Biochemist: How does a nanobody grip a surface where opposite charges flank a patch of hydrophobic side chains? That is the problem at this site on a bacterial methylated-DNA-[protein]-cysteine S-methyltransferase DNA binding domain-containing protein.

The target sequence is: MLSFKERVYTIVSSIPRGEILTYKQVARLAGGPRAYRAVGNILHRHTVATLPCHRVIRSDGSIGGYQWGKQKKKRLLLKEGVKV

The starting nanobody is: DVQLVESGGGLVQPGGSLRLSCAASGFESSIEVMGWFRQAPGKEREFIGAISISRGRIFYAVSVKGRFTISRDNSKNTLYLQMNSLRPEDTAVYYCAADTYDPRTGIEEIYWGQGTLVTVSS

A model of the two together, with the target as the first chain:
Amino acid sequence: MLSFKERVYTIVSSIPRGEILTYKQVARLAGGPRAYRAVGNILHRHTVATLPCHRVIRSDGSIGGYQWGKQKKKRLLLKEGVKV
Amino acid sequence: DVQLVESGGGLVQPGGSLRLSCAASGFESSIEVMGWFRQAPGKEREFIGAISISRGRIFYAVSVKGRFTISRDNSKNTLYLQMNSLRPEDTAVYYCAADTYDPRTGIEEIYWGQGTLVTVSS
Repeated sequence: MLSFKERVYTIVSSIPRGEILTYKQVARLAGGPRAYRAVGNILHRHTVATLPCHRVIRSDGSIGGYQWGKQKKKRLLLKEGVKV
Repeated sequence: DVQLVESGGGLVQPGGSLRLSCAASGFESSIEVMGWFRQAPGKEREFIGAISISRGRIFYAVSVKGRFTISRDNSKNTLYLQMNSLRPEDTAVYYCAADTYDPRTGIEEIYWGQGTLVTVSS
């Protein structure tokens, strides 16, 4: 049985290089349409090294937080061709 | 009225193929993402894949990568799921979803279809 956290991981892991989703989009796709802050917390605290959580941004286009700092998130997105 | 109508489900033998369709109608908001999900009896709904409408990019869950293909017909506002090499564990009700944004109000909303049953059995 997939928990909300596991559904979030499944969706985020599917985001290809050079693509993004928003926290709100991930929450809705994961079946918790109001739970976008929980998505942020899950991604901030994750321990899965290969999870591309840098590919999840805020709906206003700003990059949001990142467990290793906003500047590193910005650099990763720029390397992938995403303008932030 | 907003509608998502899935079709194309049915009974298919293992190793077979099936093409599902999702016709979207009545949307006044911008559809930003369309996706496919499935729910097997007694299980939670599982993400299969999605397409970002504005960027045209396609996302796949690892469980179906290489076997399932998502595509879209812009002129018909229809999303497709081509399923190949089907297995009994692919048996589920398949749902279409549309995630929308209304720039006039700022409202974001996800809509679901009624589902179409796919049974993979001998």

Structural biologist: All structures and outcomes here come from computed models and their scores, not from measurements. Numbering is sequential along each chain, without an antibody scheme.

The nanobody's CDR2 lies against the target loop around Glu19, while CDR3 meets the target helix bearing Arg28. Framework residues Phe37, Glu44 and Phe47 rest on target Leu29, Met1 and Ile11, respectively. Residues are the nanobody's unless I assign them to the target, and each round is compared with the parent, the best design so far.

Biochemist: What happens with Glu32 to Asp and Ile58 to Thr?

Structural biologist: Glu32 in CDR1 grazes target Gln25, and Ile58 in CDR2 grazes target Pro16. The modelled interface improves, making this the parent. Asp32 hydrogen-bonds to target Gln25, Thr58 stays peripheral, and Glu44 gains a salt bridge to target Arg7. Those polar contacts may help, though neither substitution is isolated.

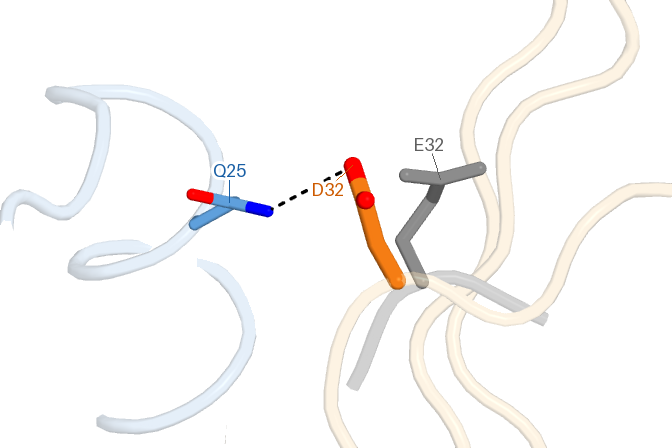
Glu32 to Asp beside target Gln25, with the old side chain gray, the new one orange and target residues blue. Dashes in these pictures mark polar contacts in a single prediction; the text counts only contacts that most of the models share.

Biochemist: And Ser52 to His with Arg57 to Ile?

Structural biologist: Both are in CDR2. Ser52 brushes target Glu19, while Arg57 lies against target Pro16 and Glu19 and hydrogen-bonds to the backbone of target Arg17. The score is essentially unchanged, so the parent stays. His52 skims target Glu19, Ile20 and Leu21, and Ile57 keeps only the Glu19 packing. A gain and a loss might cancel.

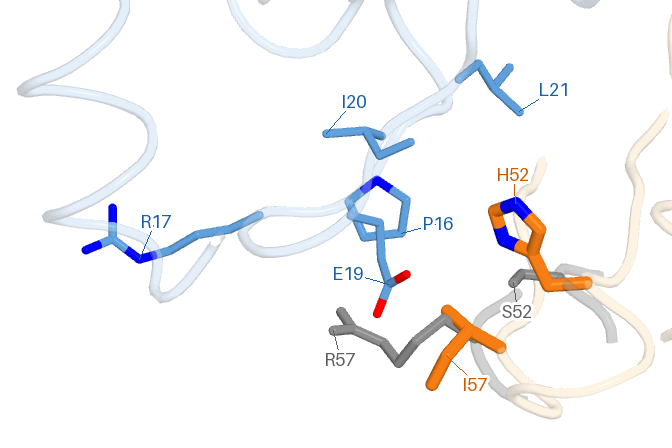
Arg57 to Ile and Ser52 to His, with target Pro16, Arg17, Glu19, Ile20 and Leu21.

Biochemist: Suppose Ser52 to His comes with Asp32 to Glu instead?

Structural biologist: Ser52 just reaches target Glu19, and Asp32 has its hydrogen bond to target Gln25. This variant is superior by the score and becomes the parent. Yet His52 and Glu32 touch those respective partners only lightly, so the contacts don't explain the gain.

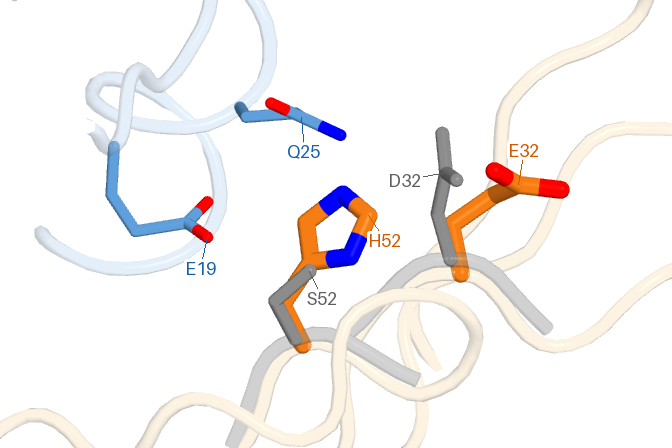
Asp32 to Glu and Ser52 to His, with target Gln25 and Glu19.

Biochemist: In CDR3, what about Asp99 to Glu and Ile110 to Gln?

Structural biologist: Asp99 packs and forms a salt bridge with target Arg28, while Ile110 leans on target Arg28 and Leu29. The modelled interface deteriorates sharply, leaving no reliable pose. A longer acid may misplace the charge, and a polar amide may suit the hydrophobic contact poorly.

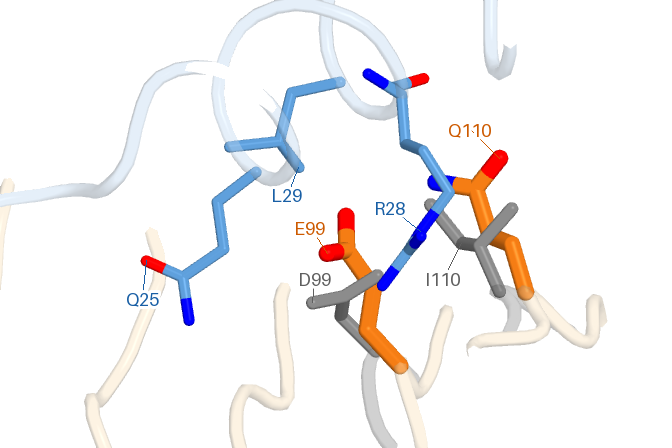
Asp99 to Glu and Ile110 to Gln near target Gln25, Arg28 and Leu29.

Biochemist: How do Arg55 to Tyr and Asp99 to Gly fare?

Structural biologist: Arg55 in CDR2 pairs with target Glu19, as Asp99 does with target Arg28. The variant is predicted to bind far worse and cannot be placed confidently. Removing a salt bridge from each side of the site is a plausible cause.

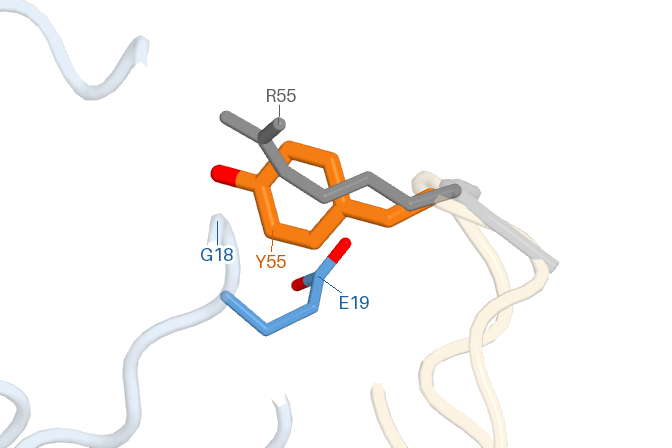
Arg55 to Tyr, overlaid on the parent's pose, with target Gly18 and Glu19.

Biochemist: What of Glu108 to Arg with Ile110 to Pro?

Structural biologist: Both CDR3 residues lie against target Arg28, with Glu108 adding a salt bridge. The pair is predicted to destabilize the complex greatly, and its geometry is uncertain. Arginine could repel that target residue, while proline could distort the loop.

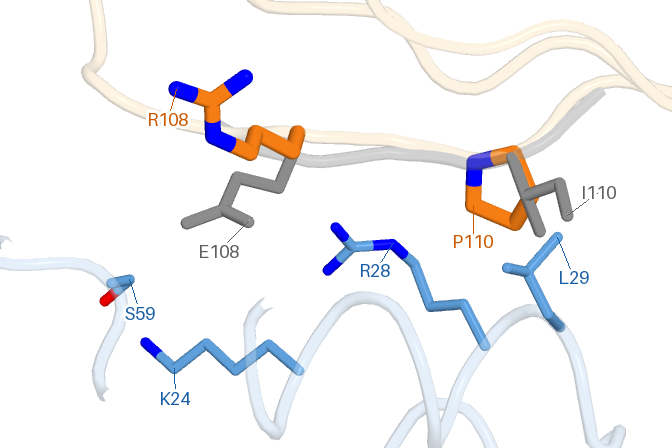
Glu108 to Arg and Ile110 to Pro, overlaid on the parent's pose, with target Lys24, Arg28, Leu29 and Ser59.

Biochemist: And Arg55 to Tyr alongside Phe59 to His?

Structural biologist: Arg55 bridges to target Glu19, and Phe59 in CDR2 nestles among target Ser14, Ile15, Pro16, Glu19 and Leu21. The result is far inferior by the score, with no dependable contacts to inspect. Besides the lost charge, the smaller, more polar histidine probably covers this patch less well.

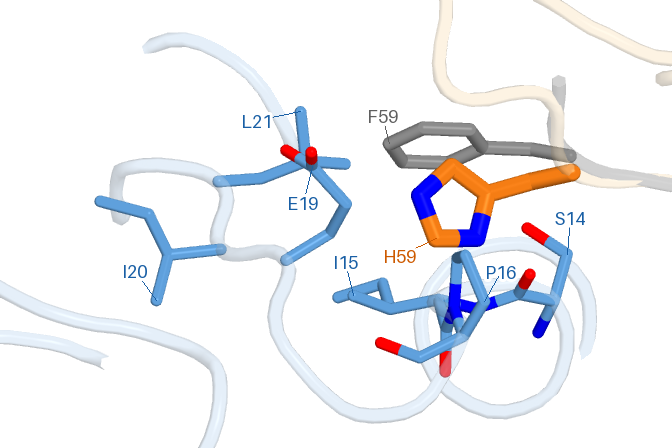
Phe59 to His, overlaid on the parent's pose, with target Ser14, Ile15, Pro16, Glu19 and Leu21.

Biochemist: What does the round with Arg57 to Trp and Asp99 to Tyr show?

Structural biologist: Arg57 hydrogen-bonds to the target backbone at Arg17, and Asp99 pairs with target Arg28. Predicted binding is much worse, and no convincing arrangement emerges. Since isoleucine is tolerated at 57 in another pairing, I suspect the lost acid, though either bulky ring could clash.

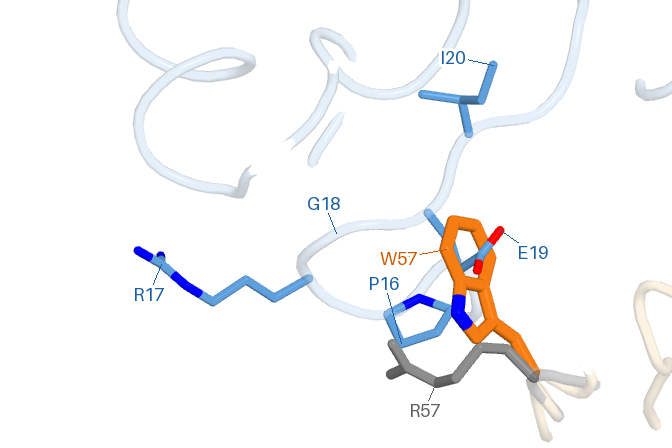
Arg57 to Trp, overlaid on the parent's pose, along target Pro16 through Ile20.

Biochemist: How about Glu108 to Tyr and Ile110 to Tyr?

Structural biologist: Glu108 offers target Arg28 a countercharge, and Ile110 covers target Arg28 and Leu29. The modelled interface deteriorates severely, with no trustworthy pose. Aromatic rings can stack on arginine, but here they apparently cannot replace an acid and a compact hydrophobe.

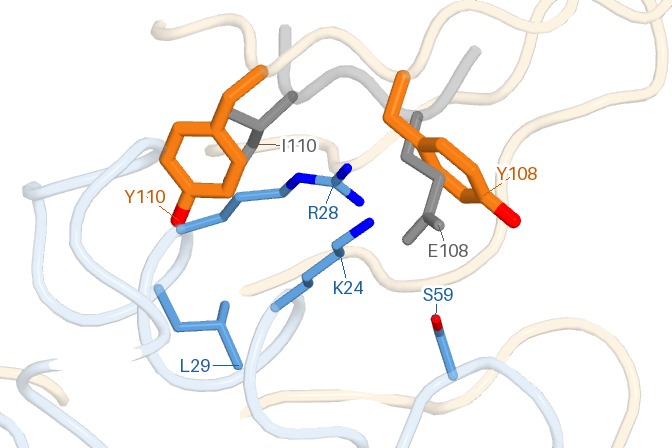
Ile110 to Tyr and Glu108 to Tyr near target Lys24, Arg28, Leu29 and Ser59.

Biochemist: What follows from Phe59 to Ile with Glu108 to Lys?

Structural biologist: Phe59 covers the patch around target Pro16, and Glu108 bridges to target Arg28. These substitutions are predicted to destabilize the complex strongly, leaving its arrangement unresolved. Losing the flat ring and reversing the charge could each contribute.

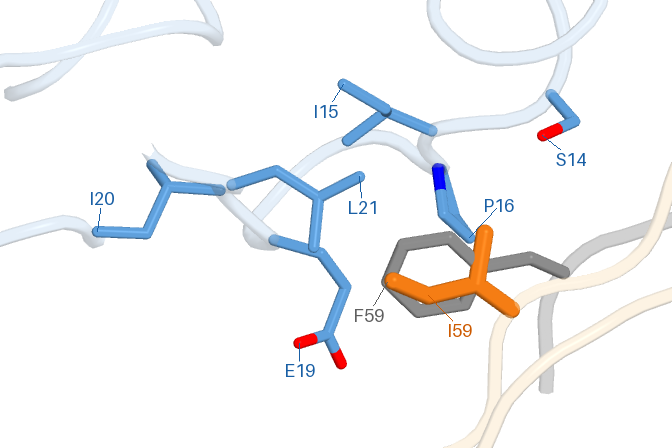
Phe59 to Ile among target Ser14, Ile15, Pro16, Glu19 and Leu21.

Biochemist: And Asp99 to Gly with Glu108 to Asp?

Structural biologist: Both original acids form salt bridges with target Arg28. By the score, the variant is greatly inferior, and its placement is unreliable. One carboxylate is gone, and the other may now fall short of its partner.

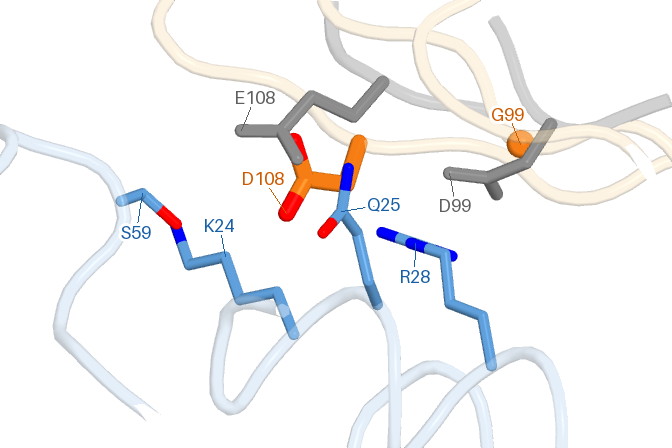
Glu108 to Asp and Asp99 to Gly, with target Lys24, Gln25, Arg28 and Ser59.

Biochemist: What about Phe59 to Tyr and Glu108 to Trp?

Structural biologist: Phe59 sits against target Ile15, Leu21 and their neighbours, while Glu108 engages target Arg28. This design is predicted to bind much worse, without a credible pose. Tryptophan cannot supply the salt bridge, which may be explanation enough, so the effect of tyrosine's hydroxyl remains unknown.

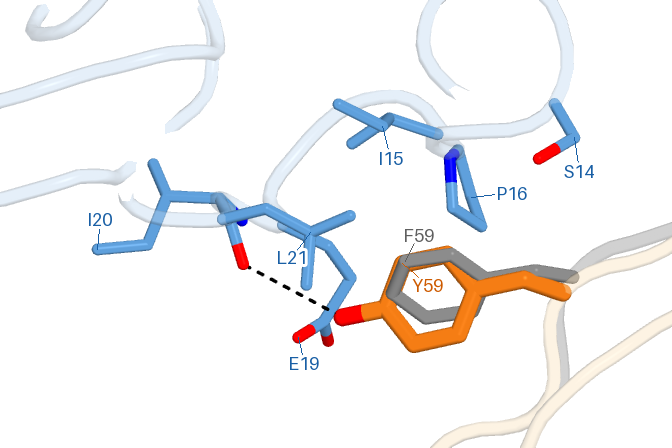
Phe59 to Tyr among target Ser14, Ile15, Pro16, Glu19 and Leu21.

Biochemist: How do Val33 to Leu and His52 to Arg compare?

Structural biologist: Val33 in CDR1 skims target Leu21 and Gln25, and His52 hardly meets target Glu19. The modelled interface improves, and this becomes the parent. Arg52 packs and forms a salt bridge with target Glu19, and hydrogen-bonds to the backbone of target Ile20. Leu33 makes only light contacts, now including target Leu29.

Some packing disappears, between Arg55 and target Glu19, Asp99 and target Arg28, and Ile110 and target Leu29. Arginine's reach and charge probably outweigh that, although leucine may share the credit.

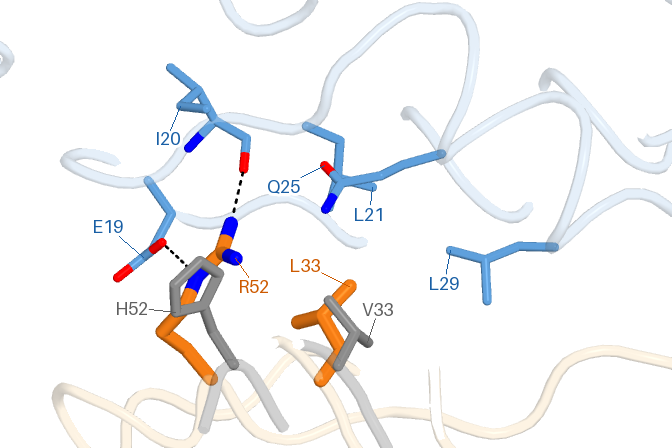
His52 to Arg and Val33 to Leu, with target Glu19, Ile20, Leu21, Gln25 and Leu29.

Biochemist: What comes of Leu33 to Ile and Pro103 to Arg?

Structural biologist: Leu33 brushes target Leu21, Gln25 and Leu29, while Pro103 in CDR3 has no consistent partner. The score holds about level, and the parent is retained. Ile33 settles against target Gln25, and Arg103 finds no steady contact. Asp99 regains packing with target Arg28 as Arg52 loses it with target Glu19, perhaps an even trade.

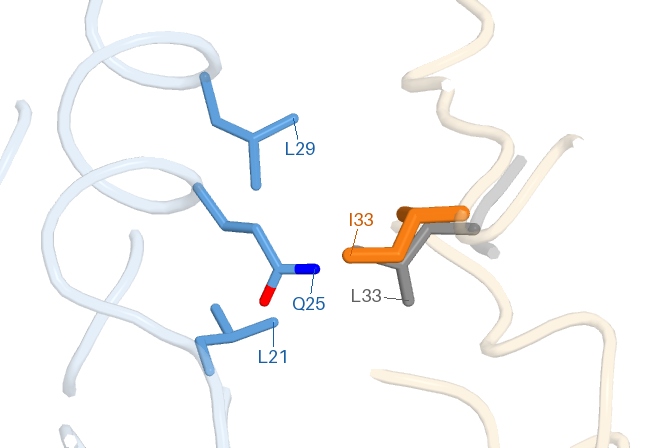
Leu33 to Ile beside target Leu21, Gln25 and Leu29.

Biochemist: And Arg52 to His with Glu108 to Asp?

Structural biologist: Arg52 holds target Glu19 and the Ile20 backbone, and Glu108 pairs with target Arg28. The modelled interface deteriorates drastically, giving no reliable pose. An earlier parent accommodates His52, so I suspect that shortening the acid matters, on top of losing arginine's contacts.

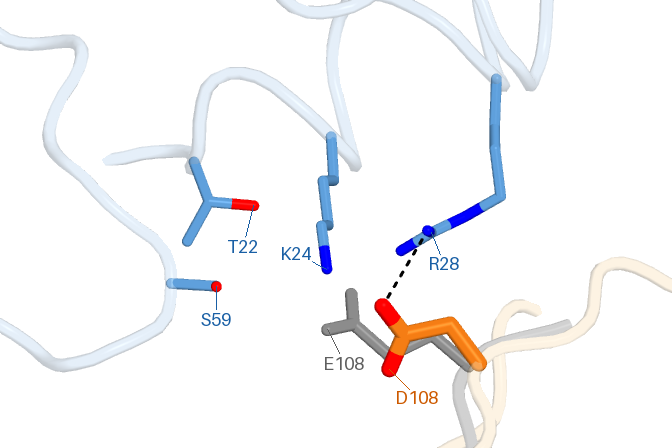
Glu108 to Asp near target Thr22, Lys24, Arg28 and Ser59.

Biochemist: What happens with Arg57 to Lys and Asp99 to Pro?

Structural biologist: Arg57 contacts target Pro16, Glu19 and the Arg17 backbone, while Asp99 bridges to target Arg28. The variant is far inferior by the score. Lys57 merely rests on target Glu19, and Pro99 on target Arg28. Arg52 and Ile110 lose packing, although Glu108 gains a salt bridge to target Lys24. The missing acid and proline's backbone constraint seem the likeliest causes.

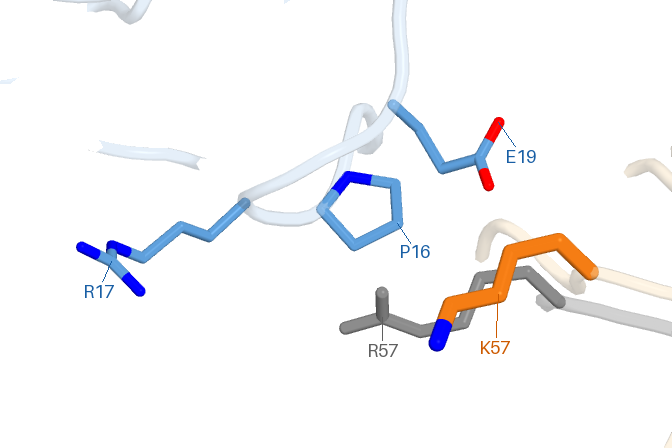
Arg57 to Lys beside target Pro16, Arg17 and Glu19.

Biochemist: How about Arg55 to Asn with Ile110 to Tyr?

Structural biologist: Arg55 bonds to target Glu19 and the Gly18 backbone, and Ile110 leans on target Arg28. The pair is predicted to destabilize the complex substantially. Asn55 hydrogen-bonds to target Glu19, and Tyr110 lies on target Arg28. Glu32 and Leu33 gain contacts with target Gln25, and Phe47 with target Leu29, but Arg52 and Glu108 lose packing. The larger ring may disturb the fit around target Arg28.

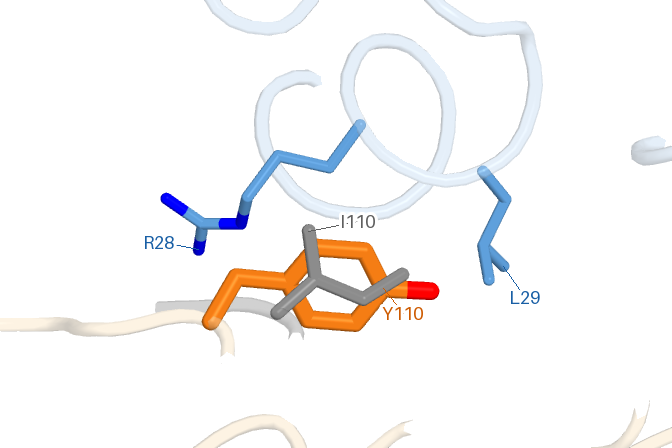
Ile110 to Tyr beside target Arg28 and Leu29.

Biochemist: And Arg55 to Ser with Glu109 to Arg?

Structural biologist: Arg55 has those same bonds, while Glu109 in CDR3 only grazes target Arg28. Predicted binding is about the same, so the parent stands. Ser55 hydrogen-bonds to target Glu19, and Arg109 remains marginal. The charge at 55 may be dispensable with Arg52 present, which also casts suspicion on Tyr110 in the previous round.

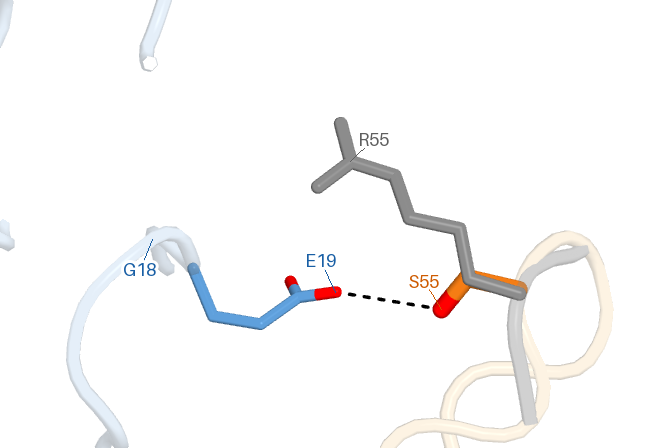
Arg55 to Ser beside target Gly18 and Glu19.

Biochemist: What about Thr58 to Met and Glu109 to Asp?

Structural biologist: They lightly touch target Pro16 and Arg28, respectively. The modelled interface is comparable, and neither substitution is kept. Both replacements make the same glancing contacts, probably too peripheral to matter.

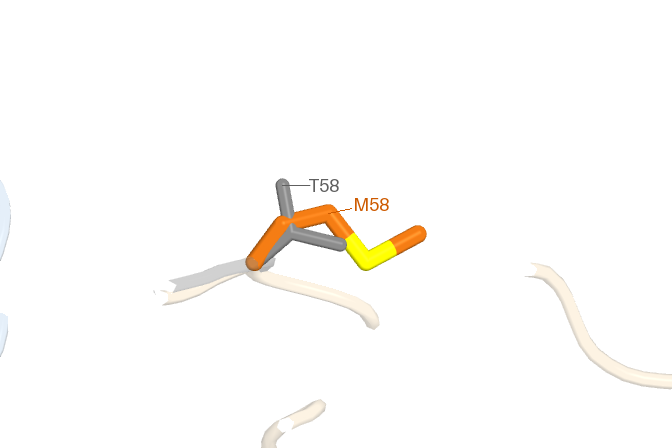
Thr58 to Met, with no target residue close enough to draw.

Biochemist: Which design is best overall?

Structural biologist: The one carrying Val33 to Leu, Ser52 to Arg and Ile58 to Thr relative to the start. It is predicted to bind far better than the starting nanobody, with a confidently modelled interface.

Its sequence is: DVQLVESGGGLVQPGGSLRLSCAASGFESSIELMGWFRQAPGKEREFIGAIRISRGRTFYAVSVKGRFTISRDNSKNTLYLQMNSLRPEDTAVYYCAADTYDPRTGIEEIYWGQGTLVTVSS

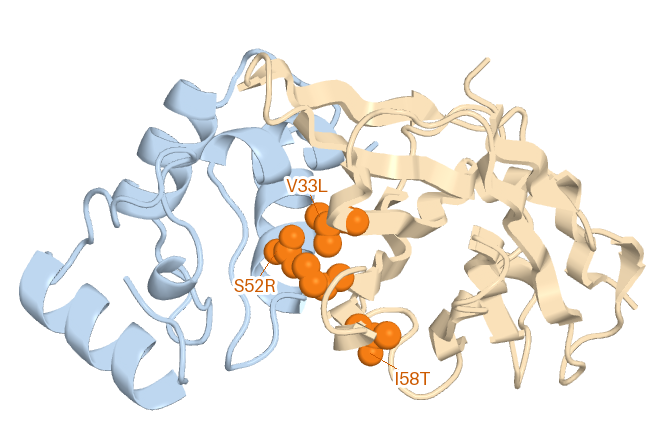
The whole final complex, with the target pale blue, the nanobody pale orange and side chains that differ from the start as orange spheres.

Biochemist: So what does this target want from a binder?

Structural biologist: The predictions favor complementary charges on either side of hydrophobic packing. In CDR2, they favor long, positive hydrogen-bond donors at target Glu19 and the nearby backbone, notably Arg52, with Arg55 and Arg57 apparently more replaceable. Phe59 supplies a broad nonpolar ring, supported by framework Phe37 and Phe47, which are never varied. In CDR3, they favor surrounding target Arg28 with a short acid at 99, a longer acid at 108 and a compact hydrophobe at 110.

They argue against removing, reversing or resizing those acids, replacing Phe59, or putting glutamine, proline or tyrosine at 110, while 58, 103 and 109 look more permissive. Because the substitutions come in pairs, each preference at a single position remains an inference.